Side-chain replacements in a nanobody against a GyrI-like protein

The target is a GyrI-like small molecule binding domain-containing protein from a marine sediment metagenome.

Target sequence: MEKILIATVQHKHGTNFYAAKSLSGLTKQLAKYTRDWWDKECFDIQMPKSEIDQVDTYFINVDSESLELSGHIEIYD

Starting nanobody, numbered sequentially along the chain: QVQLVESGGGSVQAGGSLRLSCVASGDTRSLKQMGWFRQAPGKEREGVAALYTNVGWTYYADSVKGRFTVSLDNAKNTVYLQMNSLKPEDTALYYCAARTKYTLNLLSEKLYDYWGQGTQVTVSA

This is the structural model for those sequences.
């Protein structure tokens, strides 16, 4: 039985969904999202080098957006 | 509003075990992360073990990995810290903490919103 993790990002234009087999796989996707919007949303904050810190710093400072994480989800046909 | 109350601290000989409990009350459905921090005299407070309330994975400080286990009983809104193979250097005031937003670094105390008053653990040689 394969299991996945899901993250969602709620922002003013809707909700992004991300899926991966591990938290590391979610982190890569979430960090890319935060880098894509960093200049607009975190313009006066220096972007951290680590992807974990990028995600945490972004969602700490961008009040209008929220991150949700799921538990392990079984995949069915 | 959330209140956290720790219990289970005490004195034990090196090599012994203790289990700490932290009961959360109030608006507990808003909590996303819970964990344990500790502060030894003259040292900075450090993260020990933490978990996400809805996900089955946990984080541990390197100094306790393999010896301590954090777990959650959602029905009782209680997080536990099972401490085995205790060493004198584990002597500290242990705090329960909780937060209402997700972070990926669960052992950073920086954004934990709620804190208990702490429970003392003393490990003698």
């Amino acid at each position: 039985m394969e299991k996945i993790l899901i993250a969602t990002v709620q922002h003013k234009h809707g909700t992004n969904f991300y899926a991966a087999k591990s938290l590391s796989g979610l982190t890569k996707q979430l960090a890319k999202y935060t880098r894509d919007w960093w200049d607009k949303e975190c313009f006066d904050i220096q972007m951290p080098k680590s992807e974990i810190d990028q995600v945490d710093t972004y969602f700490i400072n961008v009040d209008s957006e929220s991150l949700e994480l799921s538990g392990h989800i079984e995949i069915y046909d | 509003q959330v209140q956290l109350v720790e219990s289970g601290g005490g004195s034990v000989q090196a090599g012994g075990s203790l289990r700490l409990s932290c009961v959360a009350s109030g608006d507990t459905r808003s909590l996303k992360q819970m964990g344990w921090f500790r502060q030894a005299p003259g040292k900075e407070r450090e993260g020990v073990a933490a978990l996400y309330t809805n996900v089955g994975w946990t984080y541990y400080a390197d100094s306790v990995k393999g010896r301590f286990t954090v777990s959650l009983d959602n029905a009782k809104n209680t997080v536990y810290l099972q401490m085995n193979s205790l060493k004198p250097e584990d002597t500290a005031l242990y705090y329960c903490a909780a937060r209402t937003k997700y972070t990926l670094n669960l052992l950073s105390e920086k954004l934990y919103d709620y804190w208990g008053q702490g429970t003392q653990v003393t490990v003698s040689a």

None of these binders has been made or assayed, so every structure and outcome is a prediction.

Summary for L104I + N105D: a neutral change in predicted binding. In the binder's CDR3, L104 rests against target T27 and V55, whereas isoleucine meets L23, I52, V55 and D56 on the same helical surface. Both positions still hydrogen-bond to target D56 through their backbone, which needs no particular side chain. The starting design remains the incumbent.

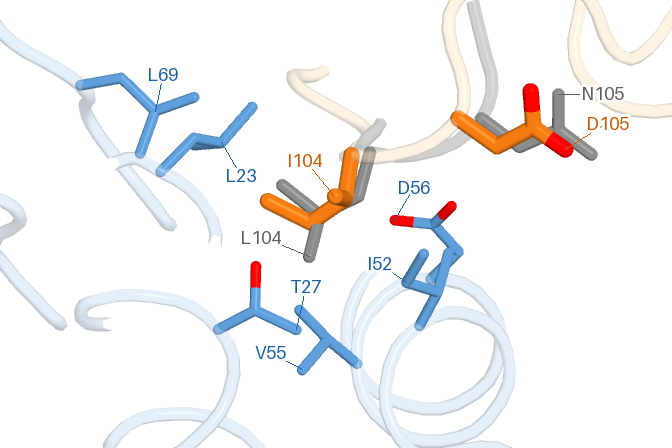
L104I + N105D, with old side chains in gray, new ones in orange and target residues, including T27, V55 and D56, in blue. Dashes in these pictures mark polar contacts in a single prediction; the discussion ignores those that don't recur across predictions.

The modeled complex suggests that N54L + L104Y greatly loosens binding relative to the incumbent. Leucine cannot make the hydrogen bond from CDR2 residue N54 to the backbone of target L69, and tyrosine is much bulkier than L104. Either could matter, but the mutant has no reliable placement from which to judge.

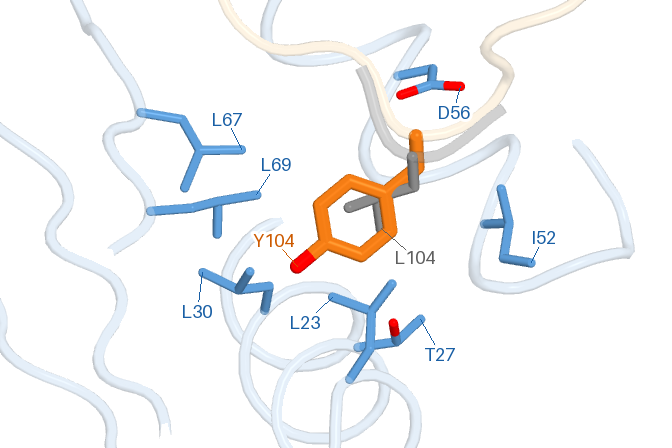
L104Y near target T27, L30 and D56.

The verdict on Y52L + Y59D + L104F is reduced predicted binding. The ring of binder Y52 lies against target L69, while leucine only grazes L23 and L69. Binder D59 loses the tyrosine's faint touch on target L23. F104 reaches target T27, L30 and L69, but binder L111 leaves target I60. The losses around the phenylalanine may outweigh its new packing.

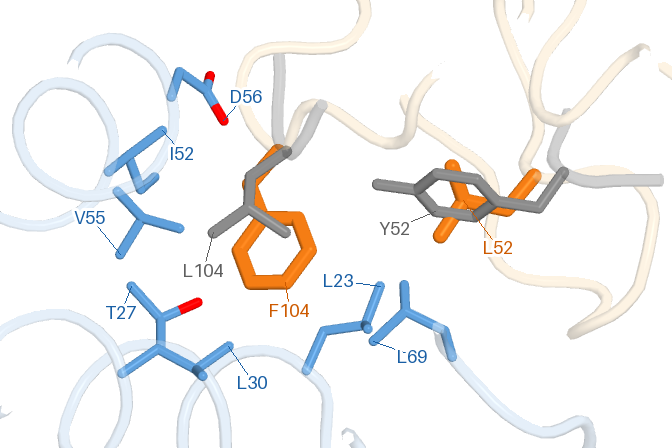
L104F and Y52L with target L23, T27, L30 and L69.

The binder bearing Y52N + L104F + N105D is predicted to engage the target far less tightly than the incumbent does. No dependable pose emerges. Since D105 was tolerated earlier, suspicion falls on the small polar asparagine, a poor partner for target L69, and on the ring at binder position 104.

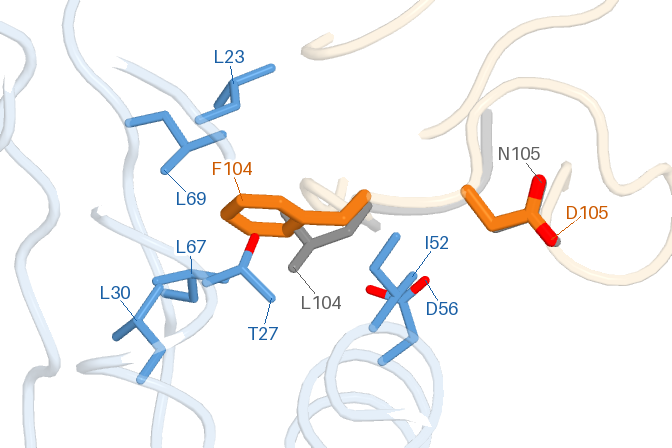
L104F + N105D near target T27, I52 and D56.

Introduced into the binder, Y52L + Y102R + L111Q gives a compromised computed affinity. In CDR3, Y102 lies along target strand residues L67, E68 and L69 and hydrogen-bonds to the L69 backbone. Arginine trades that bond for a salt bridge with E68. Binder L52 loses target L69, and Q111 only brushes target D56 and I60. Binder K101 gains a salt bridge to target D63, yet the added charge pairs apparently cannot offset the losses.

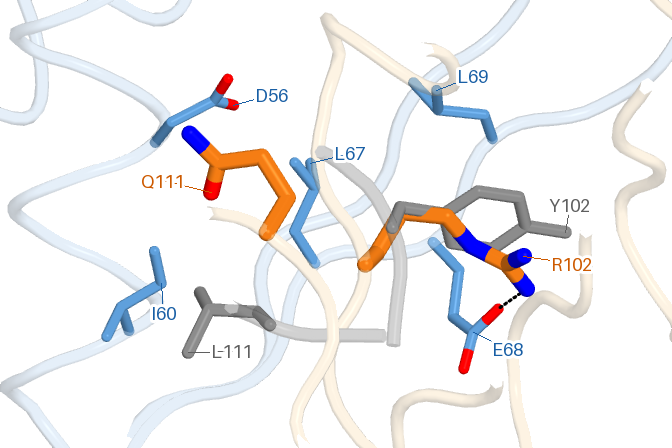
Y102R + L111Q with target I60, L67, E68 and L69.

Summary for Y102K + L104Y + N105H: a predicted setback. Binder Y104 hydrogen-bonds to target T27 and nestles broadly between the helices and strand, while H105 adds packing on target I52 and D56. K102, however, holds only a salt bridge to target E68, and binder V55 leaves target G71. A tyrosine can fit at 104, then, though richer contacts there do not ensure a better design.

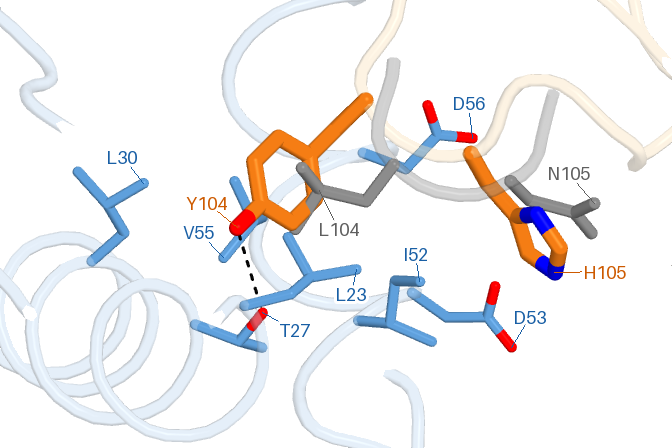
L104Y + N105H with target T27, I52, V55 and D56.

The modeled complex suggests that Y102R + T103I loosens binding. Binder I103 extends the threonine's contact with target D56 to I60, a sensible hydrophobic pairing. R102 pairs with target E68 but gives up L67 and L69, making the lost tyrosine the likelier cause.

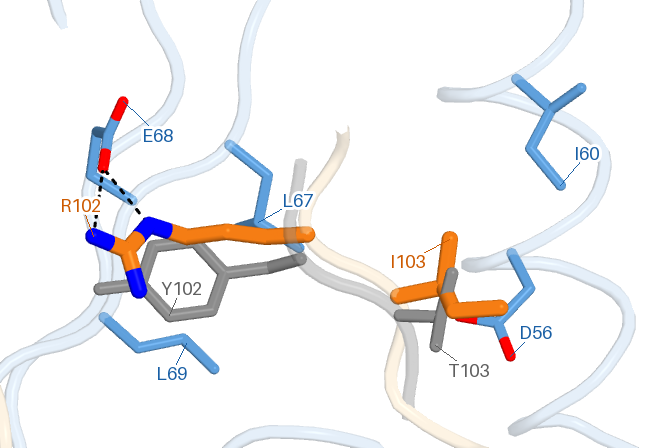
Y102R + T103I with target D56, I60 and E68.

The verdict on W57I + Y102R + T103H is sharply reduced predicted binding. The mutant removes the CDR2 tryptophan that covers target L5 and L23 along with the CDR3 tyrosine on the strand. Losing both aromatic surfaces plausibly unseats the binder, although the pose is too uncertain to assign blame.

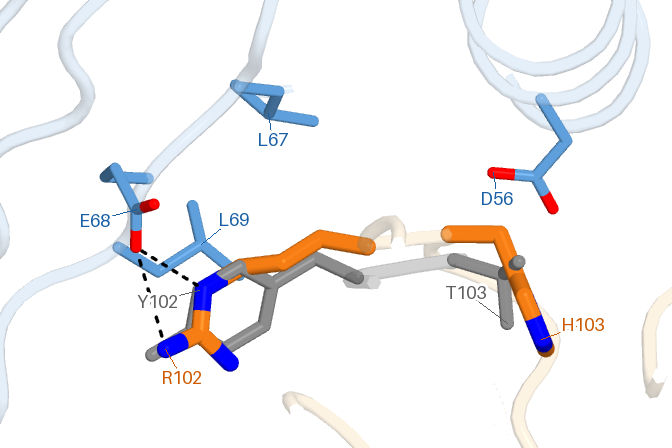
Y102R + T103H near target D56, L67, E68 and L69.

The binder bearing T103K + N105K is expected to engage the target much less tightly than the incumbent does. K103 lies against target D56 and I60. K105 retains the backbone bond to D56, meets target I52 and forms a salt bridge with target D53. These contacts look favorable and do not explain the drop.

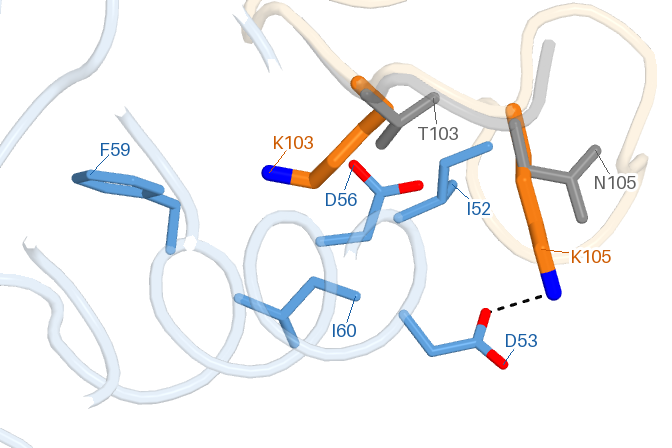
T103K + N105K with target I52, D53, D56 and I60.

Introduced into the binder, Y52F + W57F gives a conserved predicted affinity. F52 still covers target L69, suggesting that the ring matters more than the hydroxyl. F57 moves from target L5 and L23 to H72. With no net gain, the starting design stays the incumbent.

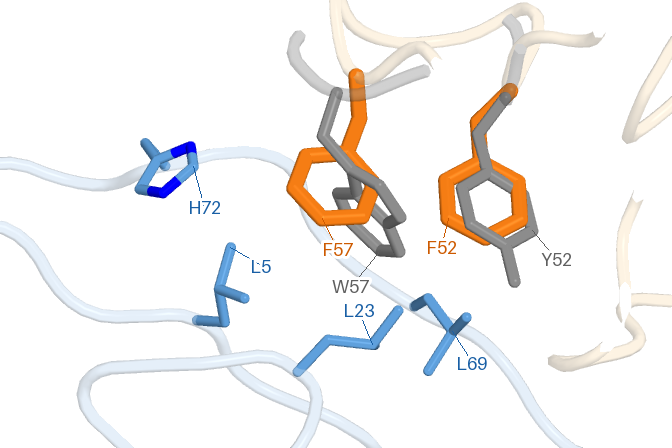
Y52F + W57F with target L5, L23, L69 and H72.

Summary for L31I + W57Y: a predicted improvement. Binder Y57 keeps an aromatic face against target L23 while letting go of L5. Position 31, in CDR1, has no persistent target contact before or after. The contacts do not account for the gain, and neither replacement can be credited alone. Both carry forward in the new incumbent.

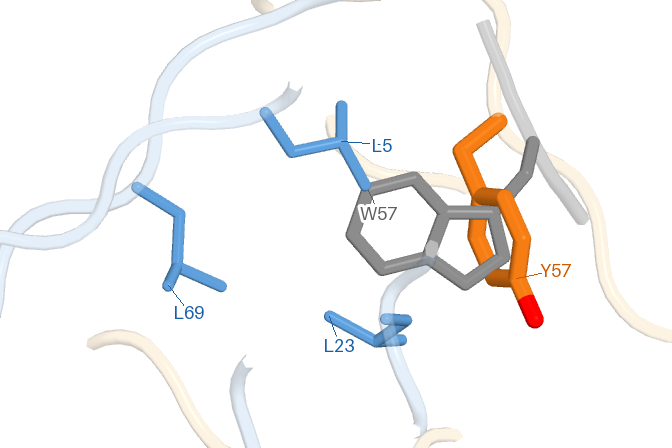
W57Y with target L5, L23 and L69.

The modeled complex suggests that N54E + R99K + S108N tightens binding over the incumbent. In CDR3, K99 settles onto target I60, which arginine only skimmed, and N108, like the serine, makes no lasting contact. Binder V55 gains target S70. Meanwhile, E54 and Y102 both lack the former hydrogen bonds to the target L69 backbone, so those bonds appear dispensable here. This mutant becomes the incumbent.

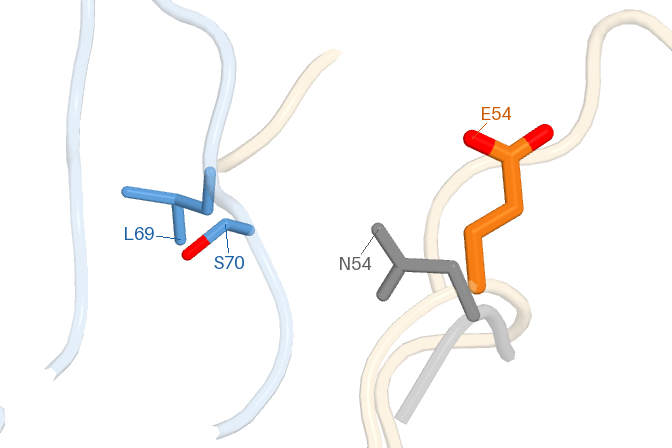
N54E near target L69 and S70.

The verdict on G56F + Y102R is greatly reduced predicted binding. Binder F56 gains a backbone-to-backbone hydrogen bond with target H72. R102 packs and hydrogen-bonds at target L69 but abandons L67 and E68. Binder Y59 and K101 also lose the incumbent's contacts with target L23 and D63, respectively. Thinner coverage of the strand may be responsible, as may replacing a flexible CDR2 glycine.

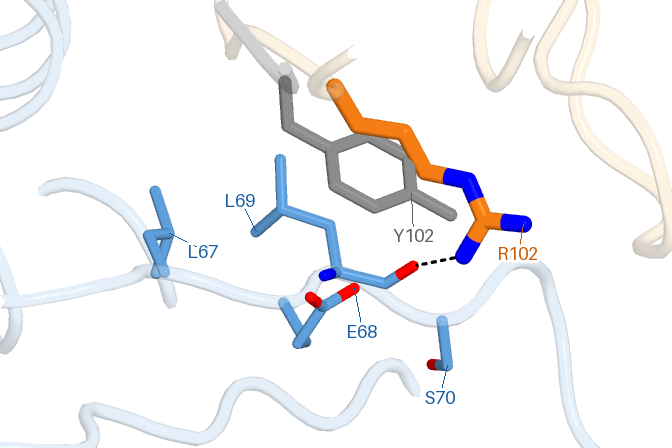
Y102R with target L67, E68, L69 and S70.

The binder bearing Y52I + L111P is predicted to engage the target far less tightly than the incumbent does. Binder I52 scarcely reaches target L69, echoing the leucine tried there. P111 touches target I60 where the incumbent's leucine touches D56, and proline's constrained backbone may reshape CDR3. Contacts with target L23, D63 and S70 are lost elsewhere.

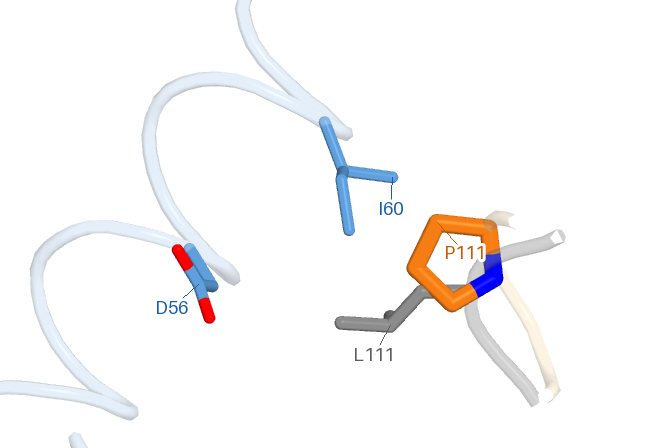
L111P with target D56 and I60.

Introduced into the binder, T103R + N105D gives an improved computed affinity. The incumbent's T103 only brushes target D56 and I60, whereas the long arginine lies against both. D105 preserves the backbone bond to D56, despite sitting near the like charge of target D53. Binder V55 gains target L69, while the Y59 and K101 contacts go. Better packing by R103 may help, but length and charge cannot be the whole story, since the mutant with lysine here fared badly. Both replacements join the incumbent.

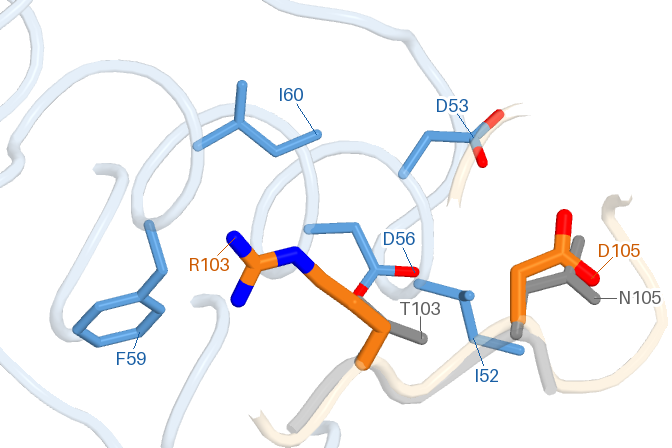
T103R + N105D with target D53, D56 and I60.

Summary for V55T + L104Y: a large predicted setback. The incumbent's V55, in CDR2, lies across target L69, S70 and G71, and threonine puts a hydroxyl into that contact. Tyrosine again displaces the leucine that faces target T27 and V55. With no trustworthy pose, the effects cannot be separated.

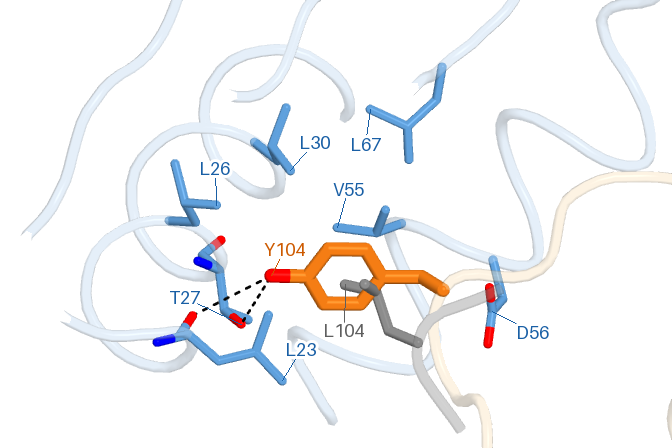
L104Y near target L23, T27, V55 and D56.

The modeled complex suggests that Y52I + R103K + L104V greatly loosens binding relative to the incumbent. Binder Y52 covers target L23 and L69, but isoleucine only grazes L69. The shorter V104 loses target T27, touching I52 and V55, while K103 keeps arginine's partners. Reduced hydrophobic reach at binder positions 52 and 104 is a plausible cause.

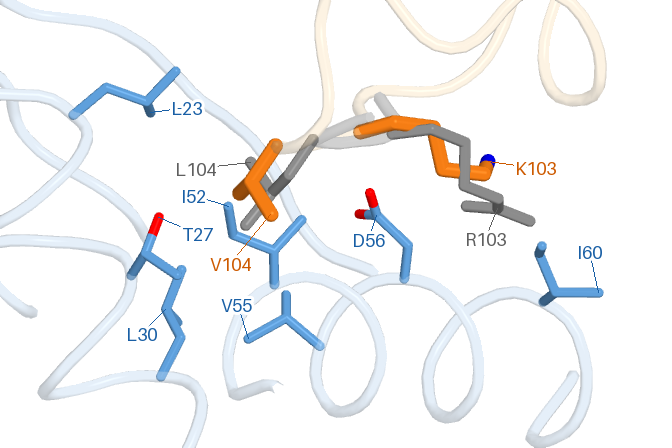
R103K + L104V with target T27, V55, D56 and I60.

The best design overall carries L31I + N54E + W57Y + R99K + T103R + N105D + S108N. It is predicted to bind far better than the start, with a confidently modeled interface in which Y102 again hydrogen-bonds to the target L69 backbone.

Final sequence: QVQLVESGGGSVQAGGSLRLSCVASGDTRSIKQMGWFRQAPGKEREGVAALYTEVGYTYYADSVKGRFTVSLDNAKNTVYLQMNSLKPEDTALYYCAAKTKYRLDLLNEKLYDYWGQGTQVTVSA

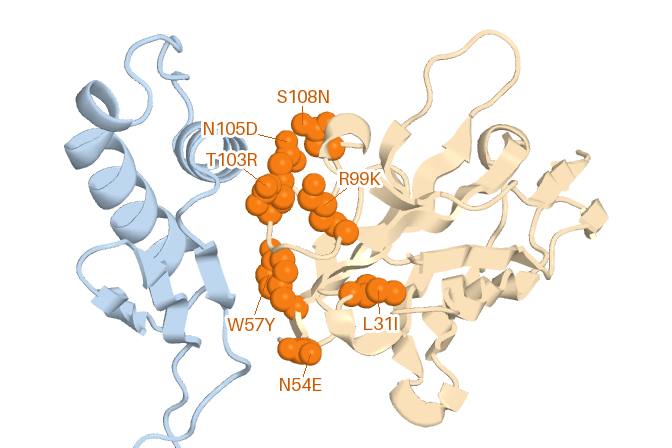
The whole final complex, with the target pale blue, the binder pale orange and side chains that differ from the start as orange spheres.

The predictions favor a binder that covers the target's hydrophobic helix and strand surface with aromatic rings and a well-sized aliphatic side chain. In CDR2, they favor an aromatic at 52 against target L23 and L69, valine at 55 along target L69 to G71, and an aromatic at 57, with tyrosine on target L23 in the best design. In CDR3, they favor tyrosine at 102 along target L67 to L69, arginine at 103 across target D56 and I60, and leucine, or possibly isoleucine, at 104 against the helices. The backbone at 104 and 105 should keep its hydrogen bonds to target D56, which binder L111 also touches. Aspartate is acceptable at 105.

The predictions disfavor non-aromatic residues at binder position 52, positive charges at 102, lysine at 103, rings or valine at 104, and glutamine or proline at 111. Each was tried only alongside other replacements, so these cautions are inferences. A new salt bridge to target E68 or D53 is not by itself a reason to expect tighter binding.